The site on anti-CBASS protein Acb1 poses a mixed chemical problem. Acidic side chains lie among aromatic rings and histidines, so a binder must cover flat surfaces while giving polar groups partners to replace the water they lose.

Target: MNPKSFREHLNQTSTDFITEAPHMNYPTGVYVAVLPDEETNTSIKNFQNELKKDLLKDVEMNDEIHTTLIYSNKPLKEKVKHTNKHHKASFDGYALFGEEQDVLVMKLKSVSLHERNQELTNEYGFISDYDSYNPHITLSYGAKGVDLSKLPDYNGSIVLHKEYSEDLDEDWGDTNE

Starting design, a 69-residue minibinder: QRIDLRALIKNVHPDVKQYARRFLKAYVASGGEIEKLNKEKFAPEGPAKRRYVLERLEKIRAEILAAQQ

Computed backbone of the complex, before any changes:
């Protein structure tokens, strides 16, 4: 279901601001991500189609290609200042994420993505929901049982840019129910 | 309430975590009546993500029910 088993993350107690202080001026935390450049987006979508022709014919593919930089529940006092960096990455193998081993991802090796994750963490004091930063591109959310050893390597372009953020939905205690 | 709601969604993949947040918002708004929520209304319509999200919402419900015992 998620990148790591739910049980492995239960001991990472989040001290939500809802349980501490109700005075925050900003509603929620933030999700920051990067999008592929046009060449990378086309290359990955073509690769997904090739996989569906044979090895993964019954697997629903993700059509929104992107890479998460950070997911943080810490409310912001200001908007994230985005960069124009083009993050070059290389394919670093496949993994099945989630408690049910059903989220097929391409792992990414990239100094630039790790540096940007750290910059965001330092500049805004973000607190990640996850133990470590594992940059990846999700190919499918429905890939349970896929034999990763039979998948060909991805040899195409991987360049990510067009950084963006989304405010997370309001937390439970701040809704006007 | 002893349930740490953020912990319940912490490990949901970030691409789809918003659906779990919406489900938990409705849970709180209902006054804690998780069994009355229709999980189908909180899942995306597209097949790419729908099964994954529905399975995750059901696990969240089960955890809440277990914690309420």

All structures here were computed, and every verdict on binding is a prediction from a modeled interface, not a measurement. Each variant was built on, and compared with, the best design so far. Mutated positions are the binder's, and the residues they contact are the target's.

## Variant 1

Serine went in place of Val28, which lay against the target's Trp172; proline in place of Ala29, which had no steady partner; and asparagine in place of Pro47, which grazed Glu60. Predicted affinity fell. No reliable pose emerged, possibly because proline disrupted helix 2, though the mutations were not separated.

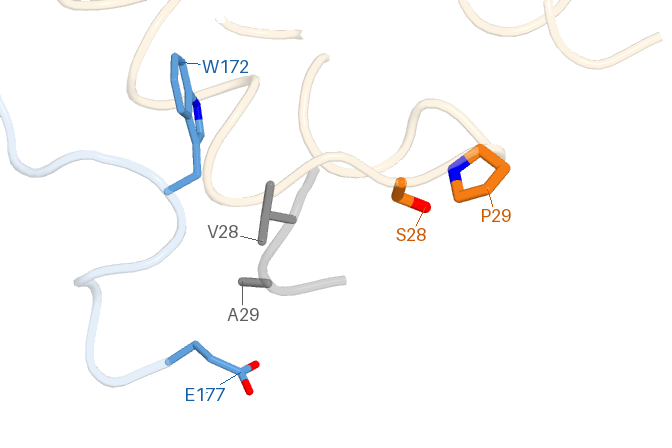
Serine at 28 and proline at 29, overlaid on the earlier pose near Trp172, with old side chains gray, new ones orange and target residues blue. Here and below, any dashes link polar atoms that lie close in one sampled model; a bond that most other predictions lack is treated as absent in the text.

## Variant 2

Helix 3 received arginine in place of Tyr52, threonine in place of Val53 and isoleucine in place of Glu55. Tyr52 had rested on the target's Asp102, Val103 and Tyr141, Val53 had no stable contact, and Glu55 sat near the like-charged Asp102. The combination was predicted to weaken binding. Its placement was too uncertain to explain why.

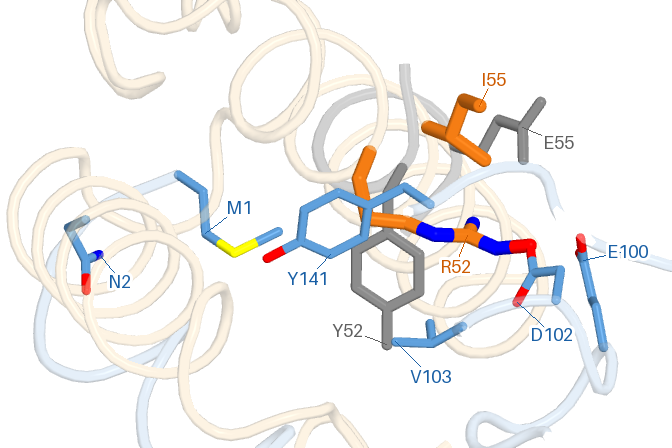
Arginine at 52 and isoleucine at 55, with the target's Asp102, Val103 and Tyr141.

## Variant 3

Lys49, in helix 3, formed a salt bridge with the target's Glu64 and leaned on Tyr141. With histidine in place of Lys49, predicted affinity rose, and the mutation was kept. The ring touched both partners and hydrogen-bonded to Glu64. The binder also shifted, losing some contacts but bringing its Arg56 into a salt bridge with Glu99, so the benefit may not have been local.

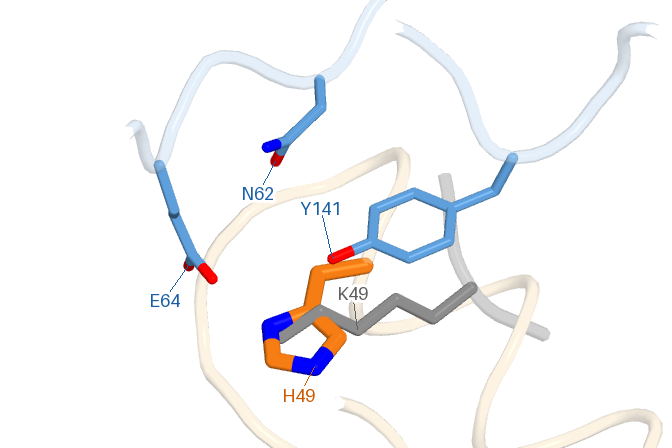
Histidine at 49, with the target's Glu64 and Tyr141.

## Variant 4

This variant had lysine in place of Arg2, tyrosine in place of Val12 and glutamine in place of Arg21. Arg2 brushed the target's Glu177, Val12's backbone bonded to Tyr130, and Arg21, in helix 2, contacted Tyr71, Asn73, Leu168, Glu170 and Trp172.

The trio was predicted to strengthen binding and was carried forward. Tyr12 kept the backbone bond and added packing against Glu99, while Gln21 hydrogen-bonded to Tyr71 and the Asp169 backbone. Either could have helped; Lys2 remained peripheral.

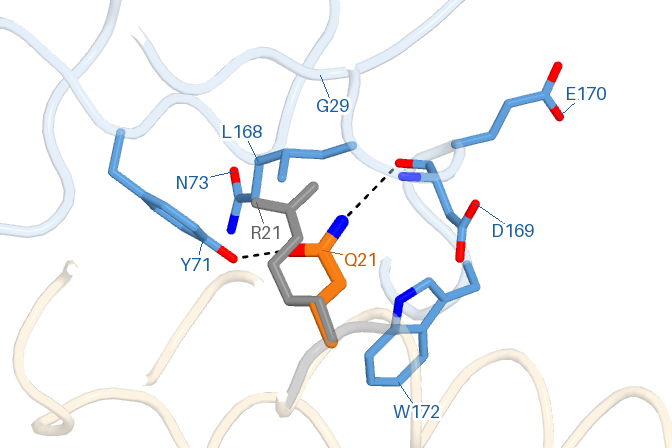
Glutamine at 21, with the target's Tyr71, Asp169 and Trp172.

## Variant 5

Next came lysine in place of Gln21, lysine in place of Ala48 and proline in place of Arg51. Gln21 held the bonds just described; Ala48 and Arg51 touched the target's Glu60, the arginine through a salt bridge.

Predicted affinity dropped sharply. Both lysines found acidic partners, but the Glu60 bridge vanished, as did hydrogen bonds to Glu64. Proline may have distorted helix 3, outweighing the new charge pairs.

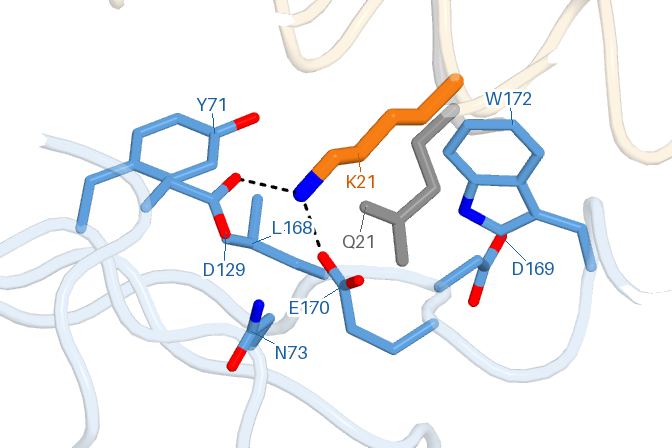
Lysine at 21, with the target's Tyr71, Asp129 and Glu170.

## Variant 6

At the start of helix 2, Lys17 lay along the target's Tyr71 and paired with Asp129. Aspartate in place of Lys17 was predicted to weaken binding greatly. It bonded to Tyr71 and Tyr130, but the pose moved and the binder's Asp15 lost Tyr141. Reversing the charge near Asp129 probably turned attraction into repulsion.

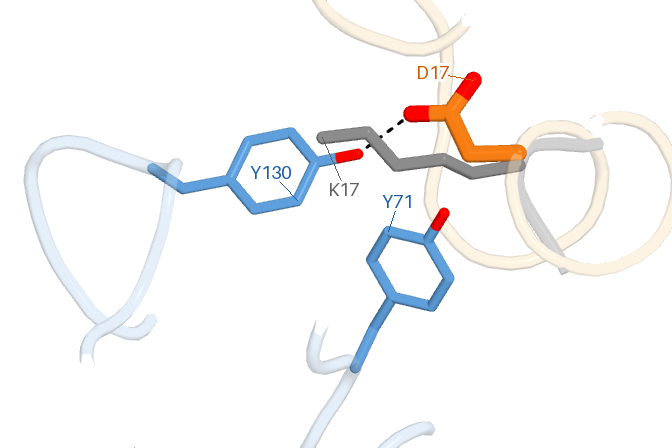
Aspartate at 17, with the target's Tyr71 and Tyr130 and the old binder overlaid on the new pose.

## Variant 7

Leucine was tried in place of Asp15, a loop residue hydrogen-bonded to the target's His66, Thr138 and Tyr141. Predicted affinity fell steeply, and no dependable pose was found. Leucine is similar in size but its side chain cannot accept hydrogen bonds, which likely left this polar cluster unsatisfied.

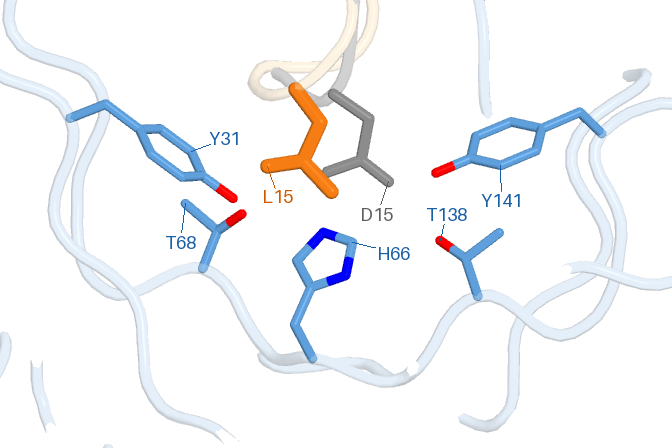
Leucine at 15, overlaid on the earlier pose beside the target's His66, Thr138 and Tyr141.

## Variant 8

The mutations were glutamine in place of Lys2, arginine in place of Tyr52 and lysine in place of Arg56. Lys2 skimmed the target's Asn176, Tyr52 touched Asp102, Val103 and Tyr141, and Arg56 bridged Glu99 and Asp102.

A large loss of predicted affinity followed. Arg52 paired with Asp102, and Lys56 with Glu99 and Glu100, but position 52 no longer covered Val103, a possible cause.

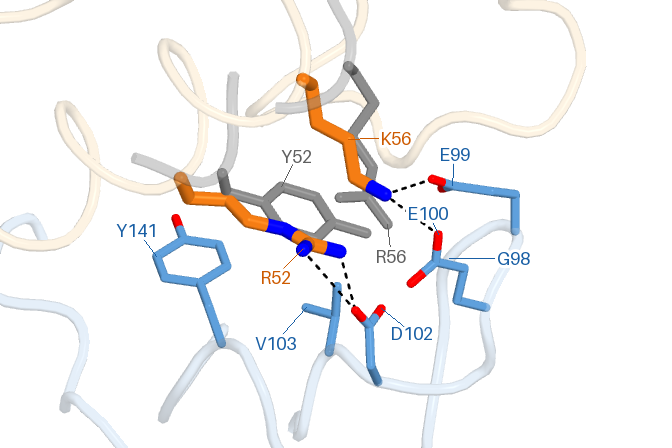
Arginine at 52 and lysine at 56, with the target's Glu99, Asp102 and Val103.

## Variant 9

This variant put leucine in place of Gln21, methionine in place of Arg22 and leucine in place of Arg56. Gln21 had bonded to the target's Tyr71 and Asp169, Arg22 to Glu166 and Asp167, and Arg56 to Glu99 and Asp102.

Binding was predicted to weaken markedly. In a shifted pose, Leu21 met Leu168 and Met22 met Trp172, while Leu56 found no lasting partner. Nonpolar packing apparently could not replace the polar bonds.

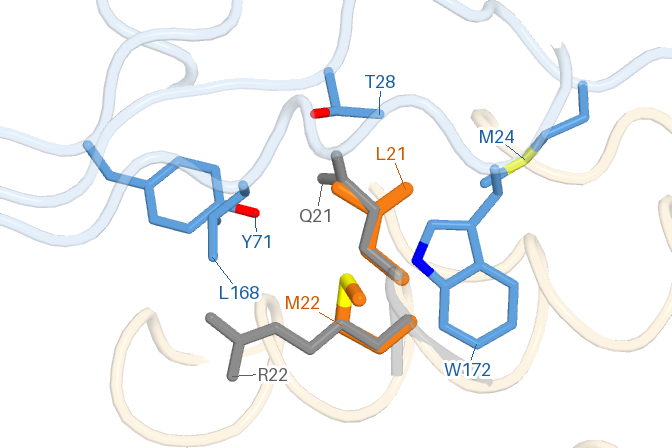
Leucine at 21 and methionine at 22, with the target's Leu168 and Trp172 and the old binder overlaid on the new pose.

## Variant 10

Proline in place of His13 and glycine in place of Pro14 accompanied lysine in place of His49. His13 had nestled against the target's Phe97, Val103 and His136, Pro14 made only light contacts, and His49 touched Glu64 and Tyr141.

Predicted affinity declined. Pro13 merely grazed Tyr130, the binder's Asp15 lost its bond to Thr138, and Lys49 paired with Glu64. Both the altered loop and the reversal of variant 3 may have contributed.

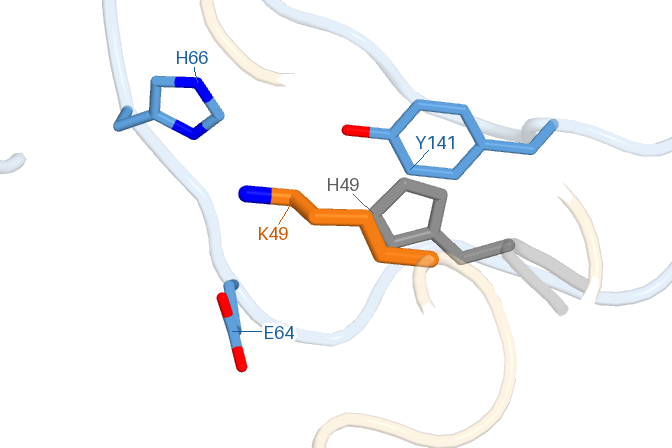
Lysine at 49, with the target's Glu64 and Tyr141.

## Variant 11

Here arginine in place of Tyr52 was tested alone, replacing the ring that contacted the target's Asp102, Val103 and Tyr141. It was predicted to weaken binding severely. Arginine formed a salt bridge with Asp102 and reached the Tyr141 backbone, yet left Val103. Aromatic packing seems to matter more here than charge pairing, which could also explain variants 2 and 8.

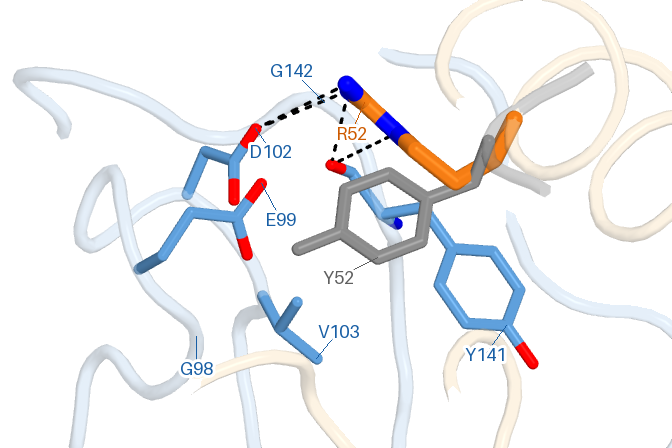
Arginine at 52, with the target's Asp102, Val103 and Tyr141.

## Variant 12

Gly46, in the loop before helix 3, made a backbone hydrogen bond to the target's Glu64. Proline in place of Gly46 raised predicted affinity and was retained. It packed against Glu64 instead, and the binder shifted, gaining contact between its Lys17 and Tyr130 while shedding several with Trp172. Proline may have steadied the loop, unlike the helical prolines tried earlier.

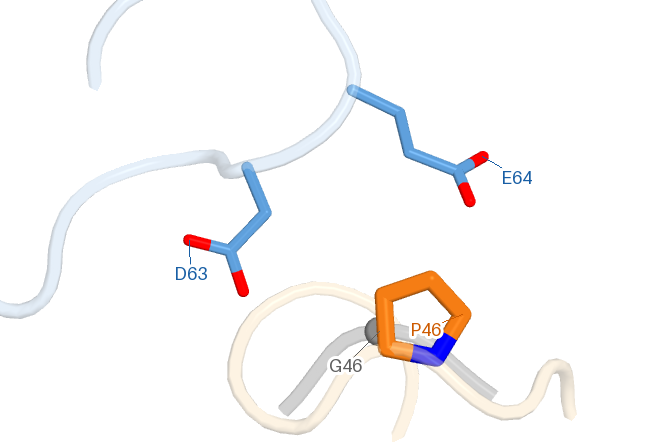
Proline at 46, with the target's Asp63 and Glu64.

## Variant 13

Lysine went in place of Tyr12, valine in place of Arg22 and phenylalanine in place of Lys25. The original residues touched, respectively, the target's Glu99 and Tyr130, Asp167 and Trp172, and Asp169. Predicted affinity plunged, leaving no trustworthy pose. Losing the salt bridge from Lys25 to Asp169 is one plausible, untested cause.

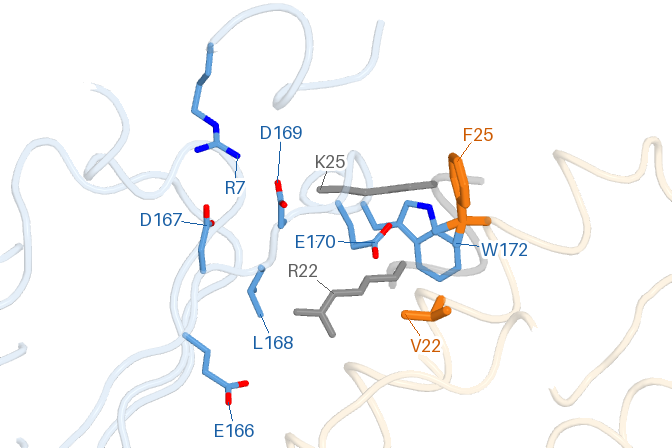
Valine at 22 and phenylalanine at 25, with the target's Asp167, Asp169 and Trp172.

## Variant 14

Threonine in place of Arg22 removed a side chain that bonded to the target's Asp167 backbone and lay on Trp172. Predicted affinity hardly changed, so arginine stayed. Thr22 only brushed Phe6, but the pose shifted and the binder's Leu5, Arg6 and Ile9 reached Trp172, perhaps compensating.

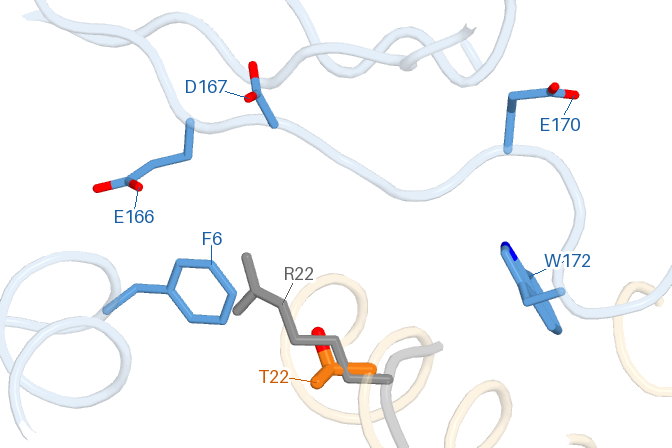
Threonine at 22, with the target's Phe6, Asp167 and Trp172.

## Variant 15

Histidine was put in place of Pro46, which rested on the target's Glu64. Predicted affinity held level, and proline remained. Histidine packed on the same glutamate in a shifted pose, suggesting that contact with Glu64, rather than proline's rigidity alone, explained the gain over glycine.

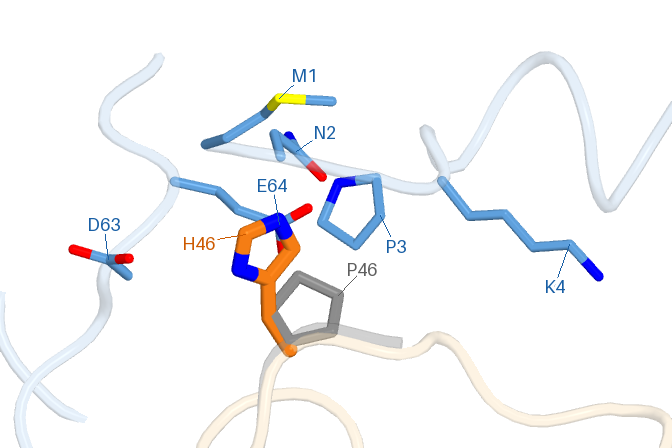
Histidine at 46, with the target's Asp63 and Glu64 and the old binder overlaid on the new pose.

## Variant 16

This variant combined isoleucine in place of Asp15, tyrosine in place of His49 and asparagine in place of Arg56. Asp15 bonded to the target's His66, Thr138 and Tyr141, His49 lay on Tyr141, and Arg56 bridged Glu99 and Asp102. Binding was predicted to weaken drastically, with no credible pose. As variant 7 suggested, a nonpolar residue at 15 might alone account for that.

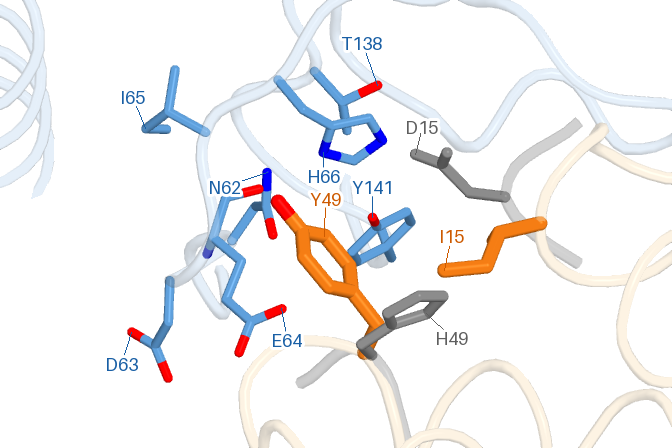
Isoleucine at 15 and tyrosine at 49, overlaid on the earlier pose near the target's His66, Thr138 and Tyr141.

## What the predictions favor

The best design overall was variant 12, carrying Lys2, Tyr12, Gln21, Pro46 and His49. Its interface was modeled with confidence, and its predicted affinity was far above that of the start.

Final design: QKIDLRALIKNYHPDVKQYAQRFLKAYVASGGEIEKLNKEKFAPEPPAHRRYVLERLEKIRAEILAAQQ

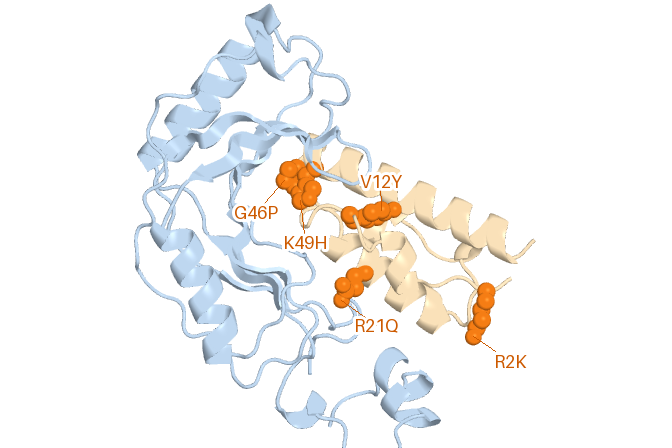
The final complex, with the target pale blue, the binder pale orange and side chains that differ from the start as orange spheres.

The predictions most clearly favor a hydrogen-bond acceptor, aspartate, at binder position 15, facing the target's His66, Thr138 and Tyr141; a positive charge at 17, near Asp129; and tyrosine at 52, over Val103 and Tyr141. They prefer histidine to lysine at 49, and proline or histidine to glycine at 46, beside Glu64. Position 22 tolerated threonine.

Evidence from combined mutations more tentatively supports Tyr12, His13 and Gln21, with Lys25, Arg51 and Arg56 facing the target's acids. The changes to avoid are nonpolar groups at 15, a negative charge at 17 and probably proline within helices. Despite this site's acidity, a new salt bridge was not predicted to repay the loss of a well-packed ring.